Biochemist: The target is a bacterial Zn-ribbon domain-containing OB-fold protein.

Target sequence: MNNAHALAGDPYVAAFPENLPFWEAAARGRLLLPRCADCGQAHWHPRAHCPYCRSEAVRWEEASGRGTIHACTVIRRPDSHCVLAYVQVEEGPLMMTNIIDAAPEDLHIGMAVRCDFRATAEGRHAPVFRPA

Starting antibody Fv, each chain numbered sequentially: VH: EVQLQESGPSLVKPSQTLSLTCSVTGDSDSSGYWSWIRKFPGNKLEYMGYITDDGNAFYHPSLKSRISITRDTSKNQHYLQLSSVTTEDTATYYCANGSLSYWGEGTLVTVSA VL: DIVLTQSPATLSVTPGDSVSLSCRASQSIEYNLHWYQQKSHESPRLLIKYALFPASGIPSRFSGSGSGTDFTLSINSVETEDFGMYFCQQSYERLKTFGGGTKLEIK

Backbone model:
């Protein structure tokens, strides 16, 4: 599935064109993280310049998709719930995301999780995490 | 909305130091860093380097022994110094923002005895 | 250094023709390729950023395509104000480099 041109037409993607590789990889089930070639640190939320050393030598690298729950909260609704979380990914950054496929009572800080993807209504693929 | 303007002498003698100023006006600072680029006779463009708002600089490796890029944030200015110039440094010099989306008008500097 | 090779060096066309300008990188630069127009006695003007995205205010007849090592700038129905130089530029590394340019001239 090669839809770079379709993604380029999405106003959310076009607002931050430097992030096109992230969305393209997410559509294929791959999590990319930006890593600075000068200071060696990965960061989140993706930017064209490293937030630590200001270098523009930011490369996209495929992440393992593994992490641990750093913090989470359960938002309960009458017929559903969602889990909002910060996940500490193996590569260093904290990612604000959702936990799926887990009962709220089974969640704990430090729990191992792995990345998956969920399609948005607009056709992008957003990273989510599930029990490892 | 960012406007950039180069200033400095248009004629420099060989072996001297070329010094240029870039003045930045407008309400937008989209990149956090500022670049210098030159265009040689024959339409060849060369990226010379940048300086960040917190004072970190990067220089083209072939120039790094002769180039200095500095800034004065209180004046919204940044400066290019290129020492030991030769006739091969004759070019139109531009300043630009970090993403090279806003360019100054350019200033021709001729190096001649 | 990442070398960008533009072809052709010169392209002679009649207004109304559609044209494609090529830029090839010496290594993959992903989508980190930008296109500029420079007319006589003017500063470079950003046309296309990140290979695919027109800059603000750029006429729709300009479009970009490609990724990795091979990139194309397309001009659908050239207008008289389009004649001039076109450069590609990469931002994959701190040391930005430019292609040698393509001159678009009237036939």
């Amino acid at each position: 599935m090669n839809n770079a041109h379709a993604l380029a037409g999405d106003p959310y993607v076009a607002a931050f064109p430097e992030n096109l590789p992230f969305w393209e990889a997410a559509a294929r089930g791959r999590l990319l993280l930006p890593r600075c070639a000068d200071c060696g640190q990965a960061h989140w939320h993706p930017r064209a310049h490293c937030p630590y050393c200001r270098s523009e030598a930011v490369r996209w690298e495929e992440a393992s998709g593994r992490g641990t729950i750093h913090a989470c909260t359960v938002i309960r609704r009458p017929d559903s719930h969602c889990v909002l979380a910060y996940v500490q990914v193996e590569e260093g950054p904290l990612m604000m995301t959702n936990i799926i496929d887990a009962a709220p009572e089974d969640l704990h800080i430090g729990m191992a999780v792995r990345c998956d993807f969920r399609a948005t209504a607009e056709g992008r693929h957003a990273p989510v995490f599930r029990p490892a | 909305e960012v406007q950039l303007q180069e200033s400095g002498p248009s004629l420099v003698k060989p072996s001297q130091t070329l010094s240029l100023t870039c003045s930045v006006t407008g309400d937008s600072d989209s990149s956090g860093y500022w670049s210098w680029i030159r265009k040689f006779p024959g339409n060849k463009l060369e990226y010379m380097g940048y300086i960040t708002d917190d004072g970190n600089a990067f220089y083209h490796p072939s120039l790094k022994s002769r180039i200095s890029i500095t800034r004065d944030t209180s004046k919204n200015q940044h400066y290019l110094q290129l020492s030991s110039v030769t006739t091969e440094d004759t070019a139109t010099y531009y300043c630009a923002n970090g993403s090279l989306s806003y360019w100054g008008e350019g200033t021709l500097v001729t190096v001649s005895a | 250094d990442i070398v960008l090779t533009q072809s052709p060096a010169t392209l002679s066309v009649t207004p109304g023709d559609s044209v494609s300008l090529s830029c090839r990188a010496s290594q993959s630069i992903e989508y980190n390729l930008h296109w500029y127009q420079q007319k006589s006695h003017e500063s470079p003007r950003l046309l296309i950023k990140y290979a695919l995205f027109p800059a603000s205010g750029i006429p729709s007849r300009f479009s970009g395509s490609g990724s990795g090592t091979d990139f194309t700038l397309s001009i659908n129905s050239v207008e008289t104000e389009d004649f001039g130089m076109y450069f590609c530029q990469q931002s994959y590394e701190r040391l930005k480099t430019f292609g040698g340019g393509t001159k678009l001239e009237i036939k």

Structural biologist: Every structure and change in binding here is computed, not measured.

Biochemist: Is L:Y31L likely to strengthen binding?

Structural biologist: No, it is predicted to weaken it greatly. The tyrosine, in CDR-L1, lies against the target's helical residues A4, L20 and E24, and hydrogen-bonds to E24. Leucine touches only L20, and L:L52 shifts from target A8 to H5. Leucine seems to lack both the reach and the polar tip.

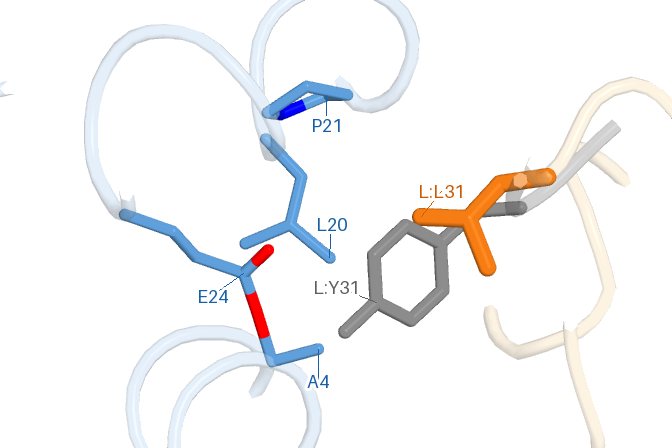
L:Y31L near A4, L20 and E24, with the old side chain gray, the new one orange and target residues blue. In every panel, a dashed line is a polar contact in that particular model; some don't hold up in repeat predictions, and the text doesn't count them.

Biochemist: Does L:Y31S retain, exceed or fall short of the incumbent's predicted binding?

Structural biologist: It falls far short. The tyrosine's contacts give way to no reliable pose. Serine has a hydroxyl too, but presumably cannot span the same surface without a ring.

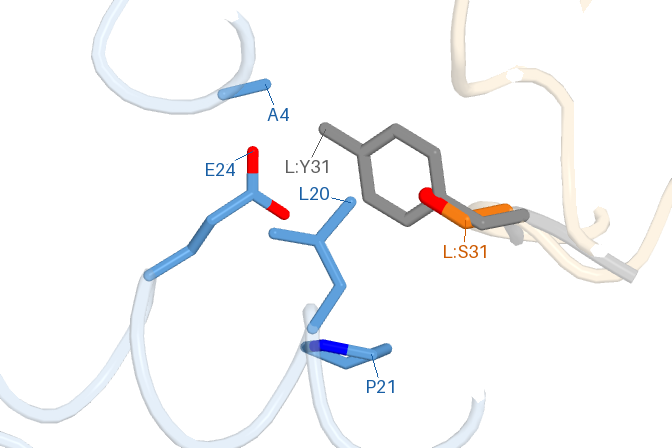
L:Y31S near target A4, L20 and E24.

Biochemist: I need a binder at least as good as the incumbent. Does L:F53W clear that bar?

Structural biologist: No, it is predicted to miss by a long way. This CDR-L2 phenylalanine sits on a hydrophobic patch of target A8, V13, A14, P17 and L20. With tryptophan the pose becomes uncertain, suggesting a snug site with little room to spare.

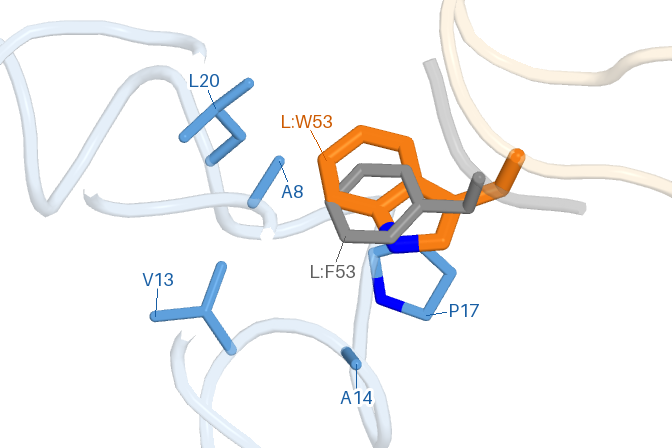
L:F53W near target A8, V13, A14, P17 and L20.

Biochemist: How do H:Y33V and H:G98Y together affect the thermodynamic favourability of binding?

Structural biologist: It is predicted to go down. H:Y33, in CDR-H1, contacts target H49 and hydrogen-bonds to E56, whereas valine only grazes E56. In CDR-H3, tyrosine turns glycine's faint E56 contact into packing and a hydrogen bond, while L:R94 stops packing against target D38. Moving the E56 bond between loops apparently doesn't pay, though neither edit is isolated.

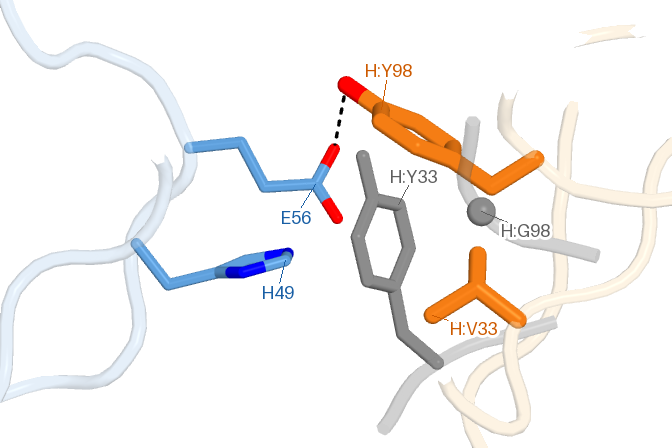
H:Y33V and H:G98Y near target H49 and E56.

Biochemist: Can H:S31T be regarded as beneficial for engaging the target?

Structural biologist: No, it is predicted to be inconsequential. Serine brushes target H49 and threonine brushes R54, so this CDR-H1 position looks peripheral. The starting design remains the incumbent.

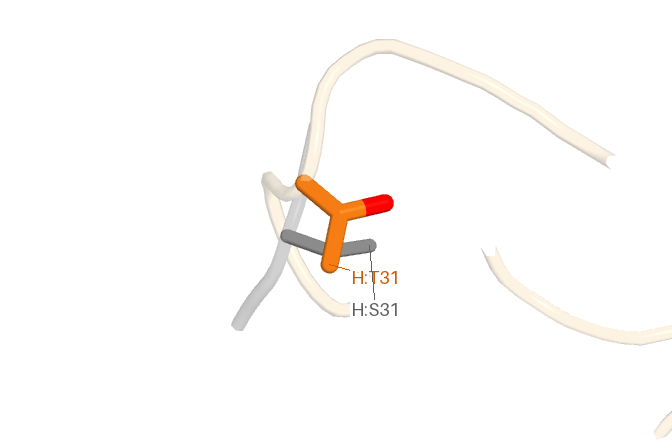
H:S31T, with no target residue close enough to draw.

Biochemist: Is the mutant with L:Y50H and L:Y92V predicted to bind more strongly?

Structural biologist: No, its predicted binding is much weaker. In CDR-L2, histidine preserves tyrosine's contacts with target P17 and E18. In CDR-L3, L:Y92 rests against target R59 and makes a backbone hydrogen bond to it, but valine hardly reaches it. That is the visible loss, yet either edit could be costly.

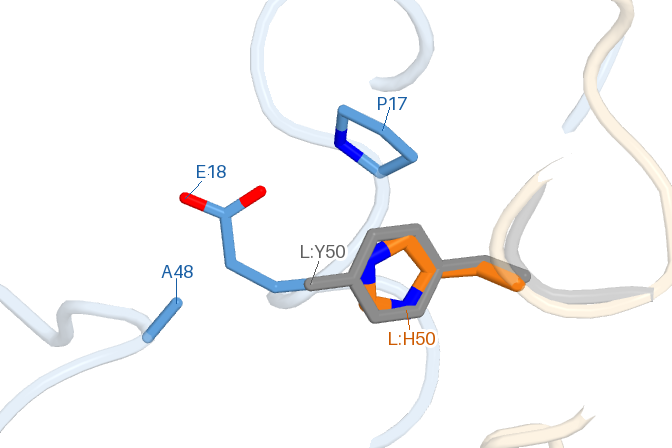
L:Y50H near target P17 and E18.

Biochemist: Does H:S31H with L:Y31F retain, exceed or fall short of the incumbent's predicted binding?

Structural biologist: It falls short. Histidine trades a glancing contact with target H49 for equally light ones with R54 and E56. Phenylalanine still covers A4, L20 and E24 but cannot hydrogen-bond to E24. Elsewhere, H:Y50 gains target D38 and H:T52 gains S55, while L:R94 loses its D38 packing and L:K96 its salt bridge to E56. The missing hydroxyl plausibly matters, amid other changes.

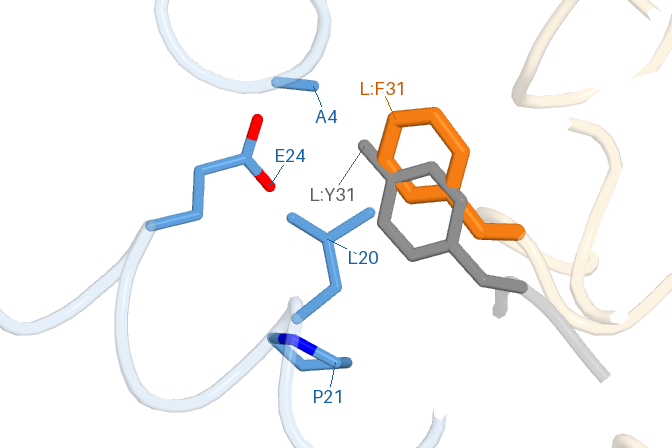
L:Y31F near target A4, L20 and E24.

Biochemist: Does H:G98H with L:L52V at least match the incumbent?

Structural biologist: No, its predicted binding is far poorer. Histidine adds a hydrogen bond to target E56, which H:Y50 now also touches, and valine in CDR-L2 keeps leucine's contacts with A4 and A8. However, both CDR-L3 salt bridges disappear, L:R94 to D38 and L:K96 to E56. A larger residue at H:98 may disturb them, although the valine could contribute.

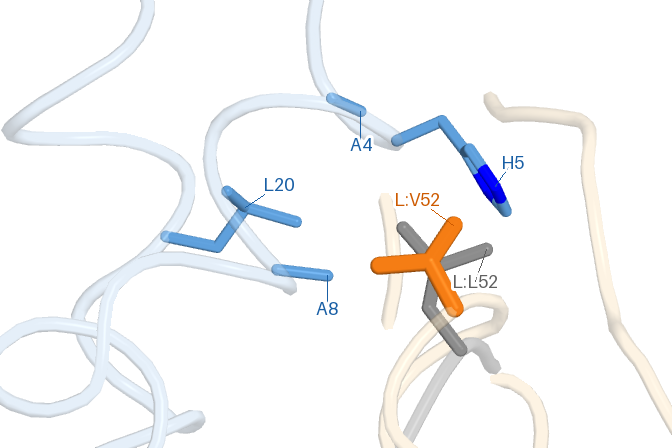
L:L52V near target A4 and A8.

Biochemist: What does L:Y50T do to the computed favourability of binding?

Structural biologist: It drops sharply. Tyrosine covers target P17 and E18, while threonine leaves no dependable pose. Aromatic rings pack well against proline, and a short, branched side chain probably cannot substitute.

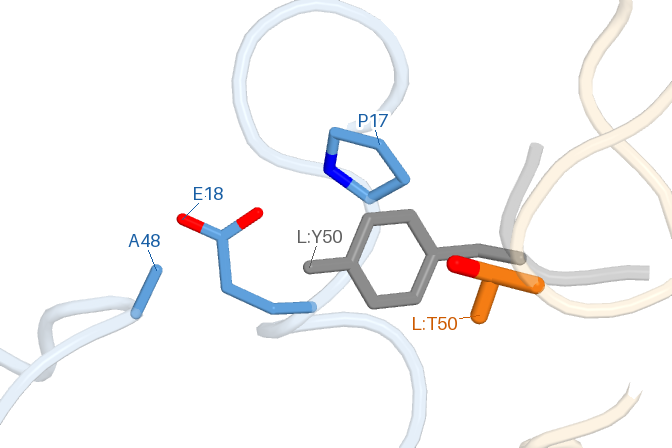
L:Y50T near target P17 and E18.

Biochemist: Would you call H:D54W beneficial for engaging the target?

Structural biologist: Yes, it is predicted to be beneficial. The CDR-H2 aspartate only skims target R54, whereas tryptophan packs against it. A broad ring suits arginine's long chain and flat, charged head, which may outweigh L:R94 losing its packing on D38. This mutant becomes the incumbent.

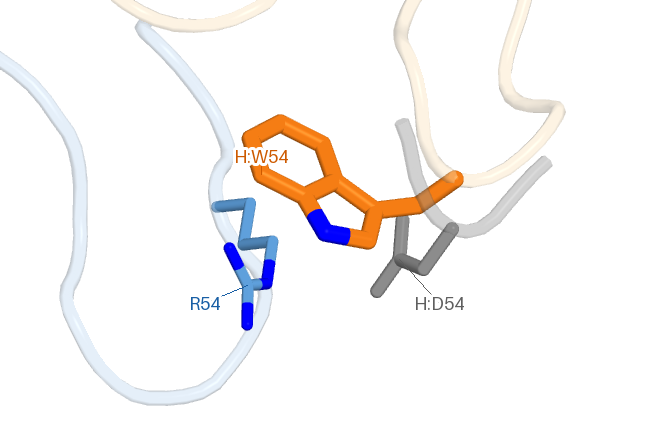
H:D54W beside target R54.

Biochemist: Are L:Y31F and L:F53L together likely to strengthen binding?

Structural biologist: No, they are predicted to weaken it severely. The original rings cover the surface from target A4 to E24, and the mutant cannot be placed with confidence. Losing the hydroxyl for E24 while shrinking the side chain over V13 and L20 may loosen the whole patch, but I cannot divide the blame.

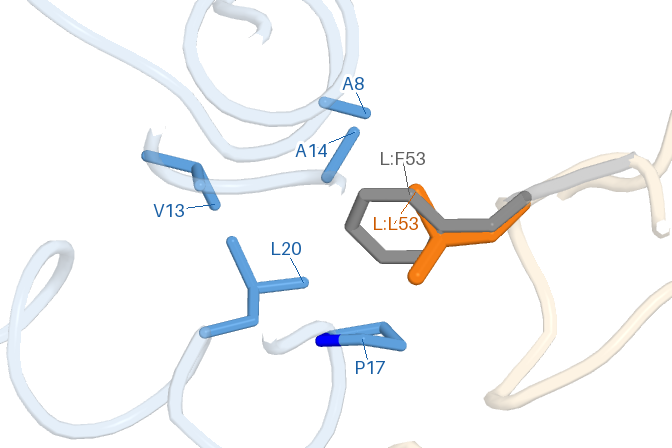
L:F53L, laid onto the earlier design's pose, near target V13, P17 and L20.

Biochemist: Does H:T52S with L:E93D retain, exceed or fall short of the incumbent's predicted binding?

Structural biologist: It exceeds it, and both edits are carried forward. Neither residue at H:52, in CDR-H2, touches the target steadily, and either acid at L:93, in CDR-L3, only brushes target R59. The contacts don't explain this gain.

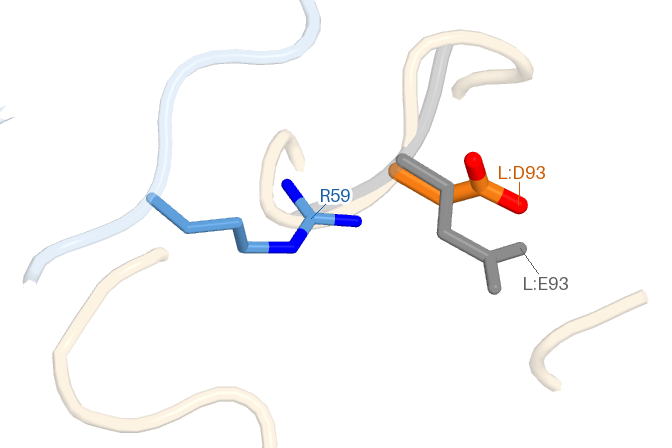
L:E93D near target R59.

Biochemist: With that incumbent as the bar, does H:N56G with L:Y50H clear it?

Structural biologist: No, it is predicted to fall well below. Glycine removes the CDR-H2 asparagine's hydrogen bond to the backbone of target C53. Histidine again keeps the P17 and E18 contacts. Both mutants containing L:Y50H fare badly, which casts suspicion on the smaller ring, but each also loses a hydrogen bond through its other edit.

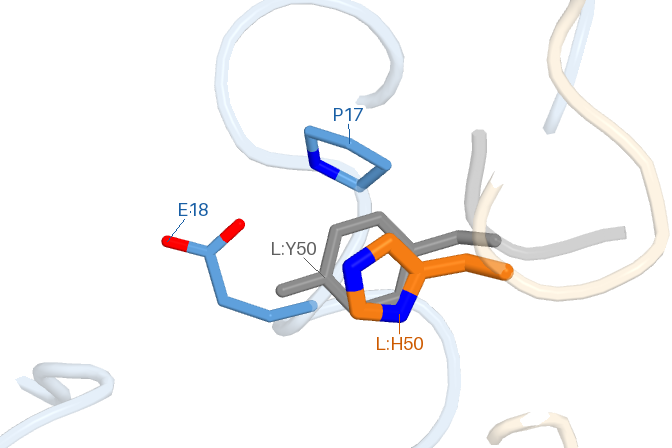
L:Y50H beside target P17 and E18.

Biochemist: How is the favourability of binding affected by H:D29E with H:Y33S?

Structural biologist: It is predicted to go up, so both edits join the incumbent. H:29, in CDR-H1, has no steady target contact either way. In the preceding incumbent, H:Y33 lies against target H49 and R54 and bonds to the R54 backbone. Serine hydrogen-bonds to both R54 and E56, while H:S52 gains R54 and L:R94 gains A57. A small polar residue may let the loops settle closer while making bonds that valine's side chain cannot, though its effect isn't isolated.

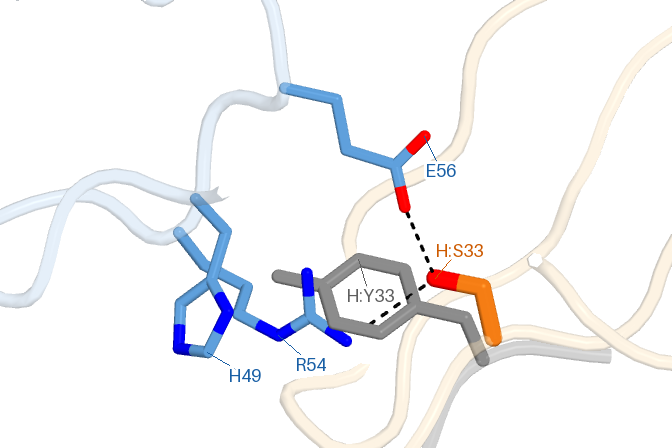
H:Y33S near target H49, R54 and E56.

Biochemist: Can L:E30L with L:Y92M be considered beneficial?

Structural biologist: No, the pair is predicted to make little difference, and the incumbent stays. In CDR-L1, leucine packs against target P21, where glutamate only grazes P21 and W60. Methionine preserves tyrosine's packing and backbone bond with R59, so length may matter more than aromaticity at L:92.

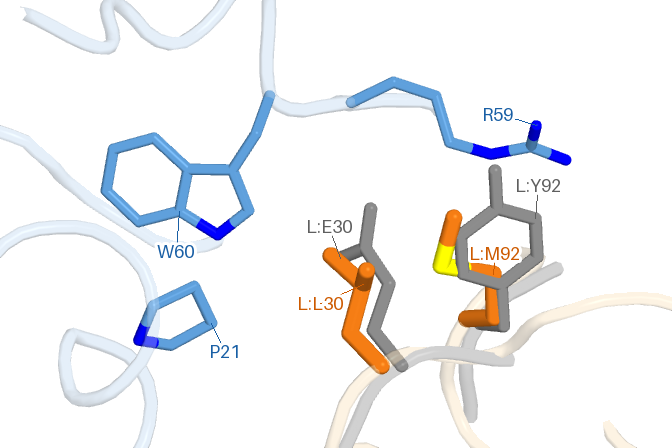
L:Y92M and L:E30L near target P21, R59 and W60.

Biochemist: Which design is best overall?

Structural biologist: The one carrying H:D29E, H:Y33S, H:T52S, H:D54W and L:E93D. Its predicted binding is far better than the starting design's, with a confidently modelled interface.

Final sequence: VH: EVQLQESGPSLVKPSQTLSLTCSVTGDSESSGSWSWIRKFPGNKLEYMGYISDWGNAFYHPSLKSRISITRDTSKNQHYLQLSSVTTEDTATYYCANGSLSYWGEGTLVTVSA VL: DIVLTQSPATLSVTPGDSVSLSCRASQSIEYNLHWYQQKSHESPRLLIKYALFPASGIPSRFSGSGSGTDFTLSINSVETEDFGMYFCQQSYDRLKTFGGGTKLEIK

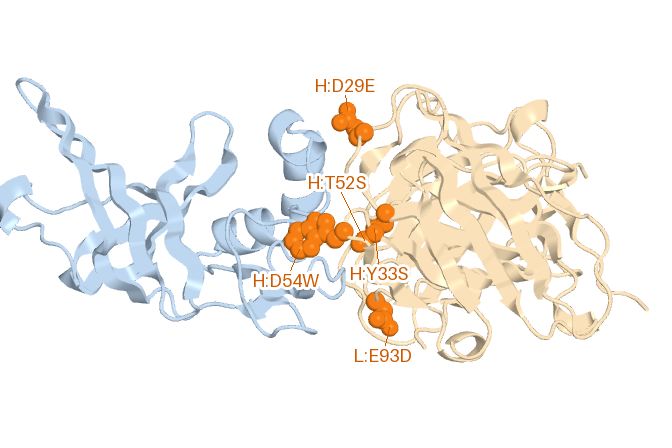
The final complex, with the target pale blue, the binder pale orange and changed side chains as orange spheres.

Biochemist: What does this target want from a binder?

Structural biologist: The predictions favor light-chain aromatics over the target's helices and adjoining loop: L:Y31 with its hydroxyl at E24, L:Y50 on P17 and E18, and L:F53 in the hydrophobic patch. CDR-L3 appears to need a long side chain at L:92 against R59, and positive charges at L:94 and L:96 for D38 and E56.

For the target loop around R54, they favor H:W54, which in the final model covers Y52, C53 and R54, with small polar residues nearby. H:S33 bonds to R54 and E56, H:D53 forms a salt bridge with R54, and H:N56 holds the C53 backbone.

They argue against shrinking the light-chain rings or enlarging L:F53. On weaker evidence from paired edits, avoid valine at L:92, glycine at H:56, and bulk at H:98, where a new bond to E56 comes with lost CDR-L3 contacts.